Scientist: The target is methylmalonyl-CoA epimerase from a Planctomycetota bacterium.

Target sequence: MPTLLGVDHIAIAVEDLDQATDLWQQALGARLGPRETVESQGVELQMLYAGETRVELLRPLSPESPVGRFLTKRGPGLHHLALAVPECGDALEQARDAGLRTLSEEPVPGAHGTRVVFLHPGDTGGVLTELVEGGEGPWSSPQQETKA

Starting minibinder: DDDDDDDLDDEDLDEDQRYIARLLRNQKKEFIRKYKKASGRDGDDDALFERLSARFYRFKAFIMAYFADDDDLFEFFMDVVRRLLRELKRELR

A model of the two together, with the target as the first chain:
């Protein structure tokens, strides 16, 4: 079975980025992180920190982007969950040995030199789940020792 | 470059299938455009391919988030992905 280091991030689809950001800060006490537009994914993203855990709020740039379609079909809510692993190749094999379908036969490049595997959401309770090697969290040293 | 419309008959597809086909086709075109623009200039085409592949793969995974419990749509999605990956590799060589 895979070794889990922790939650790399939680991603939440929202309709109004400012309103959702304010809710997380004012009502929940999350710390504000960077905001950026990721045109290749069709989203505006607000990073927040719930303690050491990163929370990504995703607003679609249009109703036709993947997150926009998600909002139309399923409403606002949890979009995906990322779980940190020490070695993505081992985690992929162990997940497949446990009967989970993966969306690729091998780990695939992720952001900033990470490696990732997405699991079929039908096998993980309907939540798109990714396994991430080289992400940032309490398990990582400052950007140096990623295996990606 | 490759007109995916011939491979993905819009007239016979339902709304979700048409959406998936259109979005993946646009992502393939964008991948090819960015790769060809930057290839050879960066001095490391493998690193360029990896960066672009991360965006393509994440985009595909995000599409999966909204149809997670629809096996027929999942099979359609995977068929399109496999076809577009073959076309992508052909276009970049």
């Amino acid at each position: 079975m895979p070794t889990l280091l922790g939650v790399d991030h939680i991603a939440i689809a929202v309709e109004d980025l400012d309103q959702a950001t304010d809710l997380w800060q004012q009502a929940l006490g999350a710390r504000l992180g960077p905001r950026e537009t990721v045109e290749s994914q069709g989203v505006e993203l607000q990073m927040l920190y719930a303690g050491e855990t990163r929370v990504e709020l995703l607003r679609p740039l249009s109703p036709e982007s993947p997150v926009g379609r998600f909002l139309t079909k399923r409403g606002p809510g949890l979009h995906h969950l990322a779980l940190a692993v020490p070695e993505c190749g081992d985690a992929l094999e162990q997940a497949r040995d446990a009967g989970l379908r993966t969306l690729s036969e091998e780990p695939v490049p992720g952001a900033h030199g990470t490696r990732v595997v997405f699991l079929h959401p039908g096998d993980t309770g309907g939540v798109l789940t990714e396994l991430v090697e080289g992400g940032e969290g309490p398990w990582s040293s400052p950007q140096q020792e990623t295996k990606a | 470059d490759d007109d995916d419309d011939d491979d993905l008959d819009d007239e016979d597809l339902d709304e979700d299938q048409r959406y998936i086909a259109r979005l993946l086709r646009n992502q393939k075109k964008e991948f090819i455009r960015k790769y060809k623009k930057a290839s050879g200039r960066d001095g490391d085409d493998d690193a360029l391919f990896e960066r672009l592949s991360a965006r393509f793969y994440r985009f595909k995974a995000f599409i999966m988030a909204y149809f997670a419990d629809d096996d027929d749509l999942f099979e359609f999605f995977m068929d399109v992905v496999r076809r577009l990956l073959r076309e992508l590799k052909r276009e970049l060589r």

Colleague: The structures and outcomes here are all computed predictions, not measurements.

Scientist: The binder's A65, in helix 2, rests against the target's F70, H79 and L128. Is A65N predicted to gain affinity?

Colleague: Yes, predicted affinity improves, making this design the incumbent. Asparagine stays against F70 and L128 and hydrogen-bonds to both the backbone and side chain of H79. Its small amide probably satisfies polar groups that a methyl cannot.

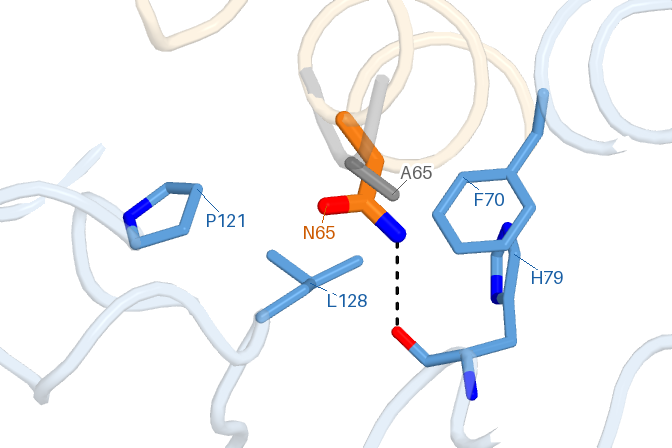
A65N beside the target's F70, H79 and L128, with the old side chain gray, the new one orange and target residues blue. Throughout, dashed lines are the polar contacts of just the one model drawn; the text goes by what most predictions agree on, which may be fewer bonds.

Scientist: The binder's R55, also in helix 2, touches the target's S40 and makes a backbone hydrogen bond to Q41. Is R55Y better, worse or the same as the incumbent?

Colleague: Worse, by prediction. Tyrosine lies against the target's V38 and S40, but the bond to Q41 goes, as do two salt bridges elsewhere. A rigid ring may fit this polar spot poorly.

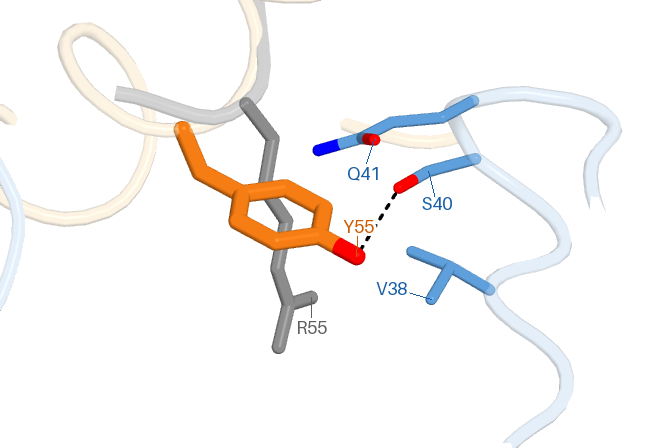
R55Y with the target's V38, S40 and Q41.

Scientist: In the same helix, A61 meets the target's F118 and L128. Tell me if A61M compromises modelled binding.

Colleague: No, predicted binding is intact but no better, so alanine stays. Methionine keeps both neighbors and reaches the target's H80. The flexible chain seems to find room without adding much.

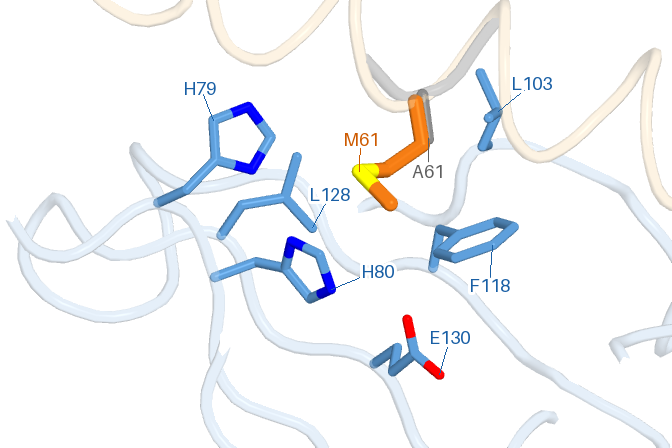
A61M near the target's H80, F118 and L128.

Scientist: Back to the binder's R55, against the target's S40 and Q41. Does R55S weaken or strengthen binding?

Colleague: It strengthens predicted binding and joins the incumbent. Serine hydrogen-bonds to S40, while the binder's R58 gains hydrogen bonds to the target's Q41 and H80 and contact with F118. Unlike arginine or tyrosine, a small polar residue may let this helix settle in.

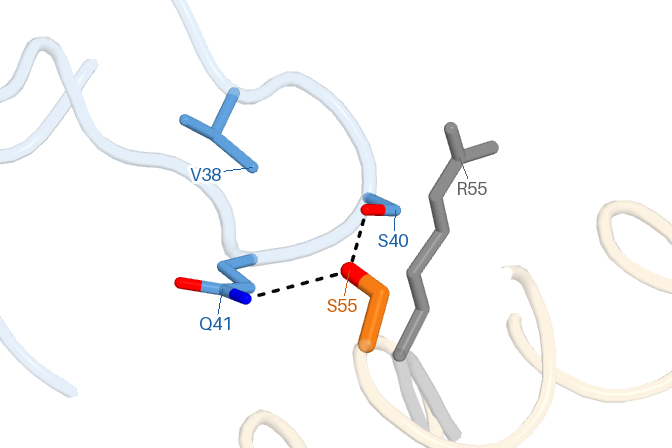
R55S with the target's V38, S40 and Q41.

Scientist: The binder's D16, in helix 1, only grazes the target's R69. Would D16H raise affinity?

Colleague: No, predicted affinity falls sharply. Histidine contacts the target's E64 and R69 and hydrogen-bonds to the E64 backbone. But the binder's Y19 loses its own bond to that backbone and its contact with R69, and L23 leaves the target's P66. The new contacts apparently displace more useful ones.

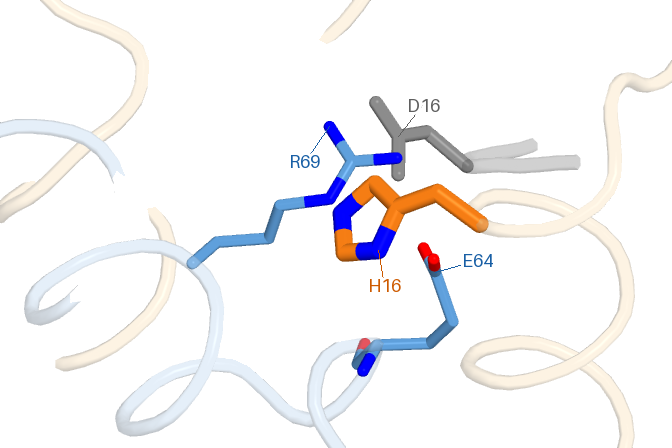
D16H near the target's E64 and R69, with the old binder laid onto the new pose.

Scientist: The binder's D69, in a loop, forms a salt bridge with the target's K73. How does D69F compare with the incumbent?

Colleague: It is predicted to be far worse, and the binder can't be placed reliably. Phenylalanine cannot pair with lysine's charge, a plausible cause, though there are no dependable contacts to check.

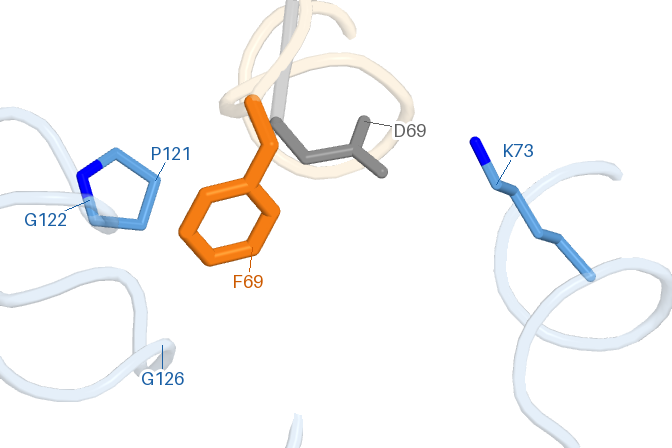
D69F near the target's K73, P121 and G122.

Scientist: The binder's K34, in helix 1, brushes the target's S40, and A54, in helix 2, sits against P109 and G110. Do K34N and A54M together compromise binding?

Colleague: Yes, predicted binding suffers badly, leaving no trustworthy arrangement of the complex. Methionine might crowd a spot where alanine fits closely, but either swap could be responsible.

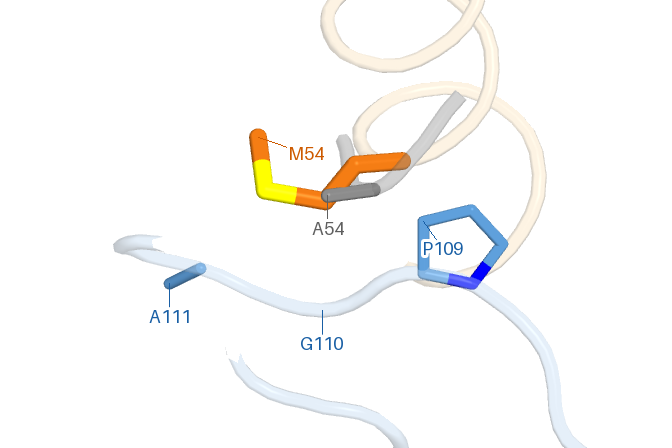
A54M beside the target's P109, G110 and A111.

Scientist: The binder's Y19, in helix 1, hydrogen-bonds to the target's E64 backbone and touches R69. Its F62, in helix 2, contacts the target's Q41, L58, P66, V67, H79 and H80. Do Y19W and F62D weaken or strengthen binding?

Colleague: They strengthen it in the prediction, and both carry forward. Tryptophan keeps tyrosine's contacts and adds the target's P66. Aspartate retains only P66 and H79, while the binder's R58 gains a salt bridge to the target's E130 but loses one to E56. The broader indole could help, as could a smaller, polar residue beside the histidines, but their contributions can't be separated.

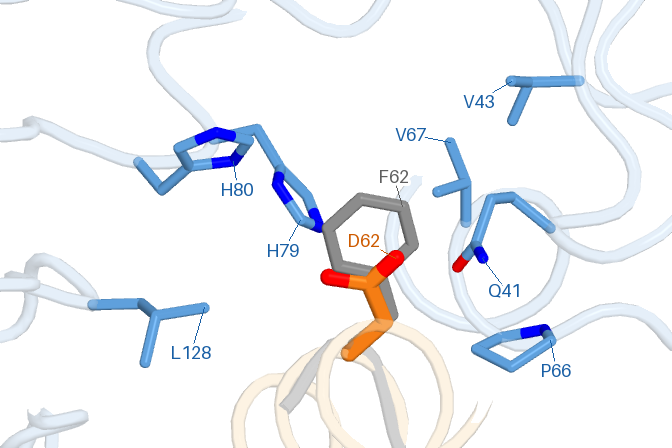
F62D among the target's Q41, P66, V67, H79 and H80.

Scientist: The binder's A61 still meets the target's F118 and L128. Its Y66, also in helix 2, lies against R69 and K73, with a backbone hydrogen bond to K73. Is A61W with Y66Q a gain in affinity?

Colleague: No, predicted affinity drops steeply, and the binder's position becomes uncertain. Rigid tryptophan may not fit where methionine does, or glutamine may be a poor substitute for the ring against those long basic side chains.

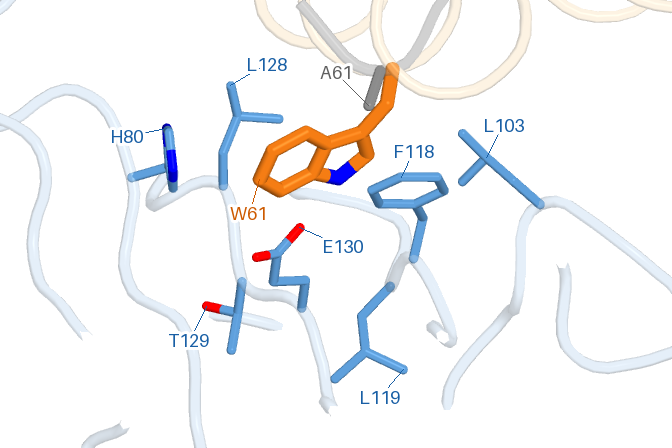
A61W near the target's H80, F118, L128 and E130.

Scientist: The binder's E15, in helix 1, makes a salt bridge with the target's R69. Is E15Y better, worse or the same?

Colleague: Worse, as modelled. Tyrosine lies against R69 and hydrogen-bonds to it, but a neutral ring evidently doesn't make up for the lost charge pairing.

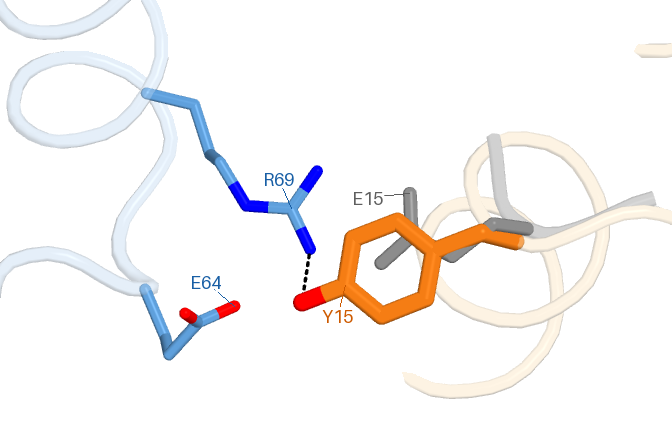
E15Y with the target's E64 and R69.

Scientist: In helix 2, R58 touches the target's Q41, H80 and F118 and forms a salt bridge with E130. The binder's A68 touches P121 and makes a backbone hydrogen bond to H120. Tell me if R58E with A68P compromises binding.

Colleague: Yes, predicted binding is severely compromised. Glutamate keeps only F118, and proline keeps the H120 bond but loses P121. An acid near the target's E130 is likely repelled, and proline may distort the end of the helix, so both are suspects.

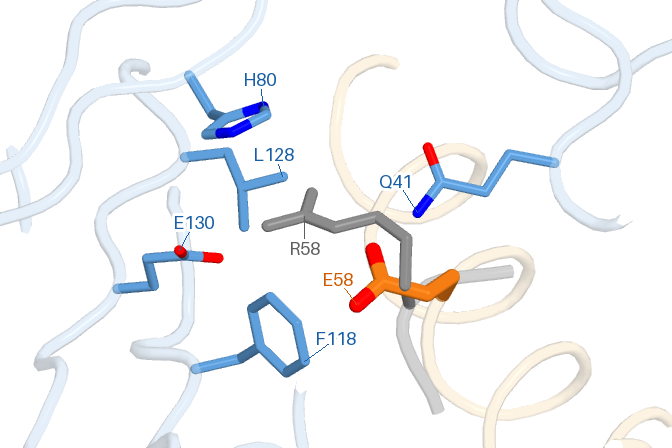
R58E near the target's Q41, H80, F118 and E130.

Scientist: The binder's D71, in helix 3, pairs with the target's R101. Does D71E weaken or strengthen binding?

Colleague: Neither; predicted binding is steady, and aspartate stays. Glutamate makes the same salt bridge, so the extra length seems unimportant.

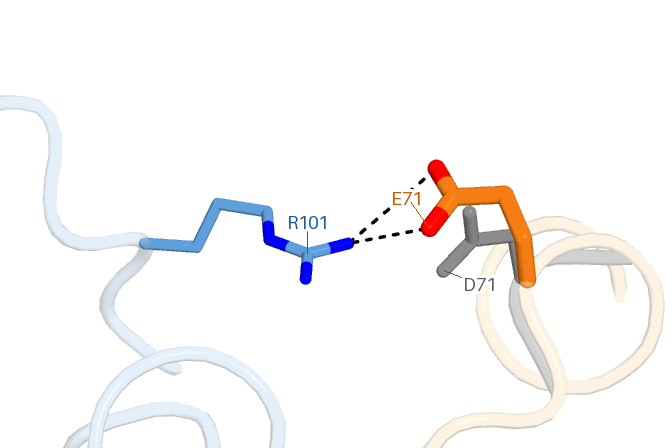
D71E with the target's R101.

Scientist: Take the binder's R58 again, bridging to the target's E130 beside Q41, H80 and F118, along with I63, which touches the target's P66 from the same helix. Do R58M and I63V improve affinity?

Colleague: No, they greatly reduce predicted affinity. Valine still touches P66, and methionine keeps Q41 and F118 but loses H80 and the salt bridge. Both designs that remove this arginine fare badly, which suggests its charge matters, though each includes another swap.

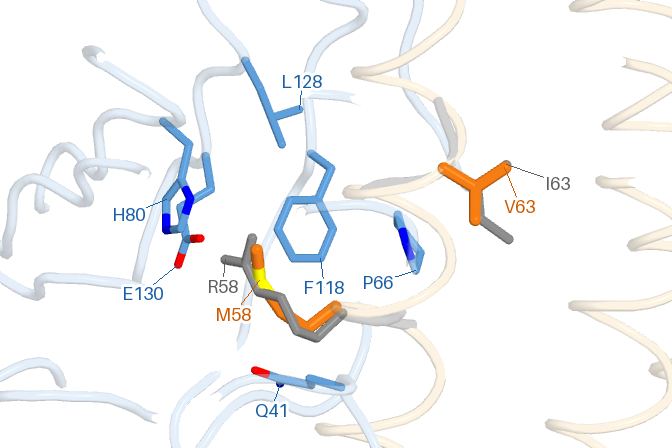
R58M and I63V with the target's Q41, P66, H80, F118 and E130.

Scientist: The binder's M64, in helix 2, nestles against the target's L103, H120 and P121. Where does M64I stand against the incumbent?

Colleague: It is predicted to be worse. Isoleucine loses H120, the binder's F77 and M78 leave the target's L103, and its D71 loses the bridge to R101. A shorter, branched side chain probably disturbs how helix 3 sits on this patch.

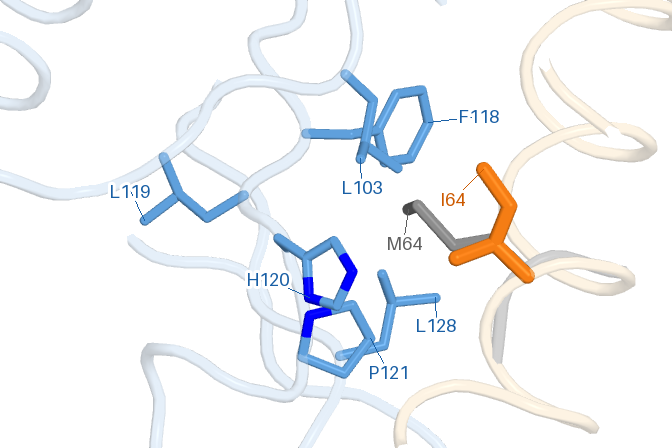
M64I near the target's L103, H120 and P121.

Scientist: Two helix 2 residues make only glancing contact, K60 with the target's L103 and F67 with its K73. Do K60A and F67V compromise binding?

Colleague: They don't; they strengthen predicted binding, and both enter the incumbent. Alanine still skims L103, and valine has no stable target contact. The binder's S55 gains a hydrogen bond to the target's Q41, while its D71 loses the R101 bridge. These contacts don't clearly explain the gain, and neither swap can be credited alone.

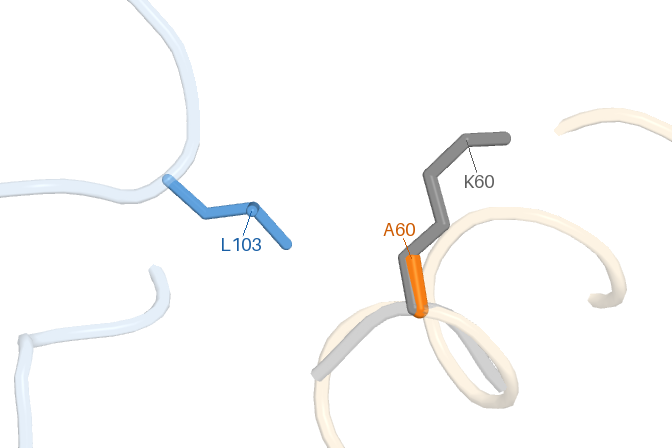
K60A beside the target's L103.

Scientist: The binder's D16 now has a salt bridge to the target's R69, and S53, in helix 2, touches the target's P109. Do D16E and S53M weaken or strengthen binding?

Colleague: Neither, by prediction, so the incumbent stands. Methionine touches P109 just as serine does. Glutamate preserves the charge and the bridge, which may be why it is tolerated where histidine is not.

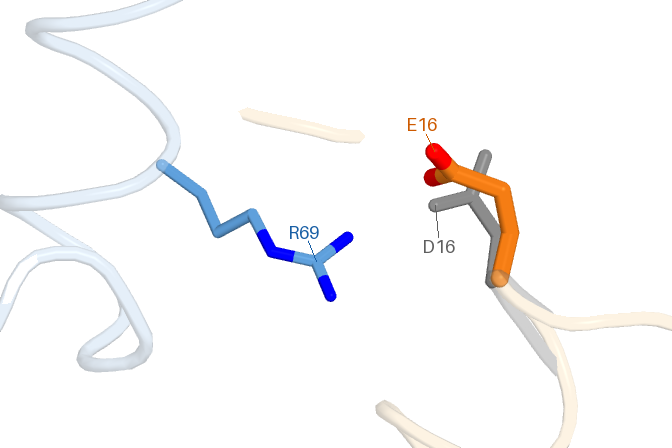
D16E with the target's R69.

Scientist: The binder's D1, at its N-terminus, has no lasting target contact, and S53 still touches the target's P109. Is D1S with S53M a gain in affinity?

Colleague: No, predicted affinity is about unchanged, and neither swap is kept. Serine makes no stable contact either, and methionine again meets only P109, suggesting that extra length there finds little to grip.

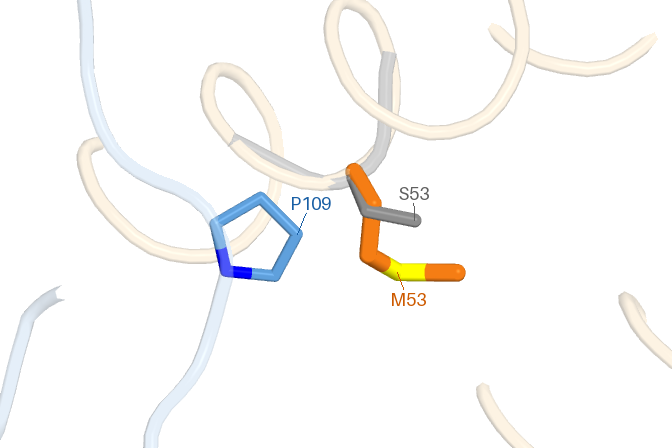
S53M beside the target's P109.

Scientist: Which design comes out best overall?

Colleague: The one carrying Y19W, R55S, K60A, F62D, A65N and F67V. It is predicted to bind far better than the starting design, with a confidently modelled interface.

Final sequence: DDDDDDDLDDEDLDEDQRWIARLLRNQKKEFIRKYKKASGRDGDDDALFERLSASFYRFAADIMNYVADDDDLFEFFMDVVRRLLRELKRELR

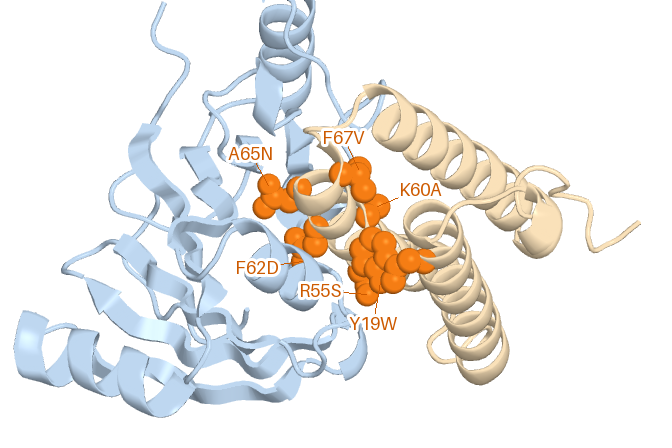
The whole final complex, with the target pale blue, the binder pale orange and the side chains that differ from the start as orange spheres.

Scientist: What does this target want from a binder?

Colleague: The predictions favor an interface carried mainly by helix 2. On the binder, that means a small polar residue at 55 beside the target's S40 and Q41, an amide at 65 to hydrogen-bond with H79, and a flexible methionine at 64 against L103, H120 and P121. Arginine at 58, reaching the target's H80 and E130, also looks important, though the evidence comes from paired swaps.

They also favor acids at binder positions 15 and 16 facing the target's R69, and at 69 facing K73. Tryptophan at 19 with aspartate at 62 is favored as a pair, as is alanine at 60 with valine at 67.

They disfavor rings in place of those three acids, tyrosine at 55 and isoleucine at 64. More tentatively, avoid methionine at 54, tryptophan at 61, glutamine at 66 and proline at 68, each seen only alongside another swap. Longer side chains at 53 and 71, or methionine at 61, bring no predicted benefit.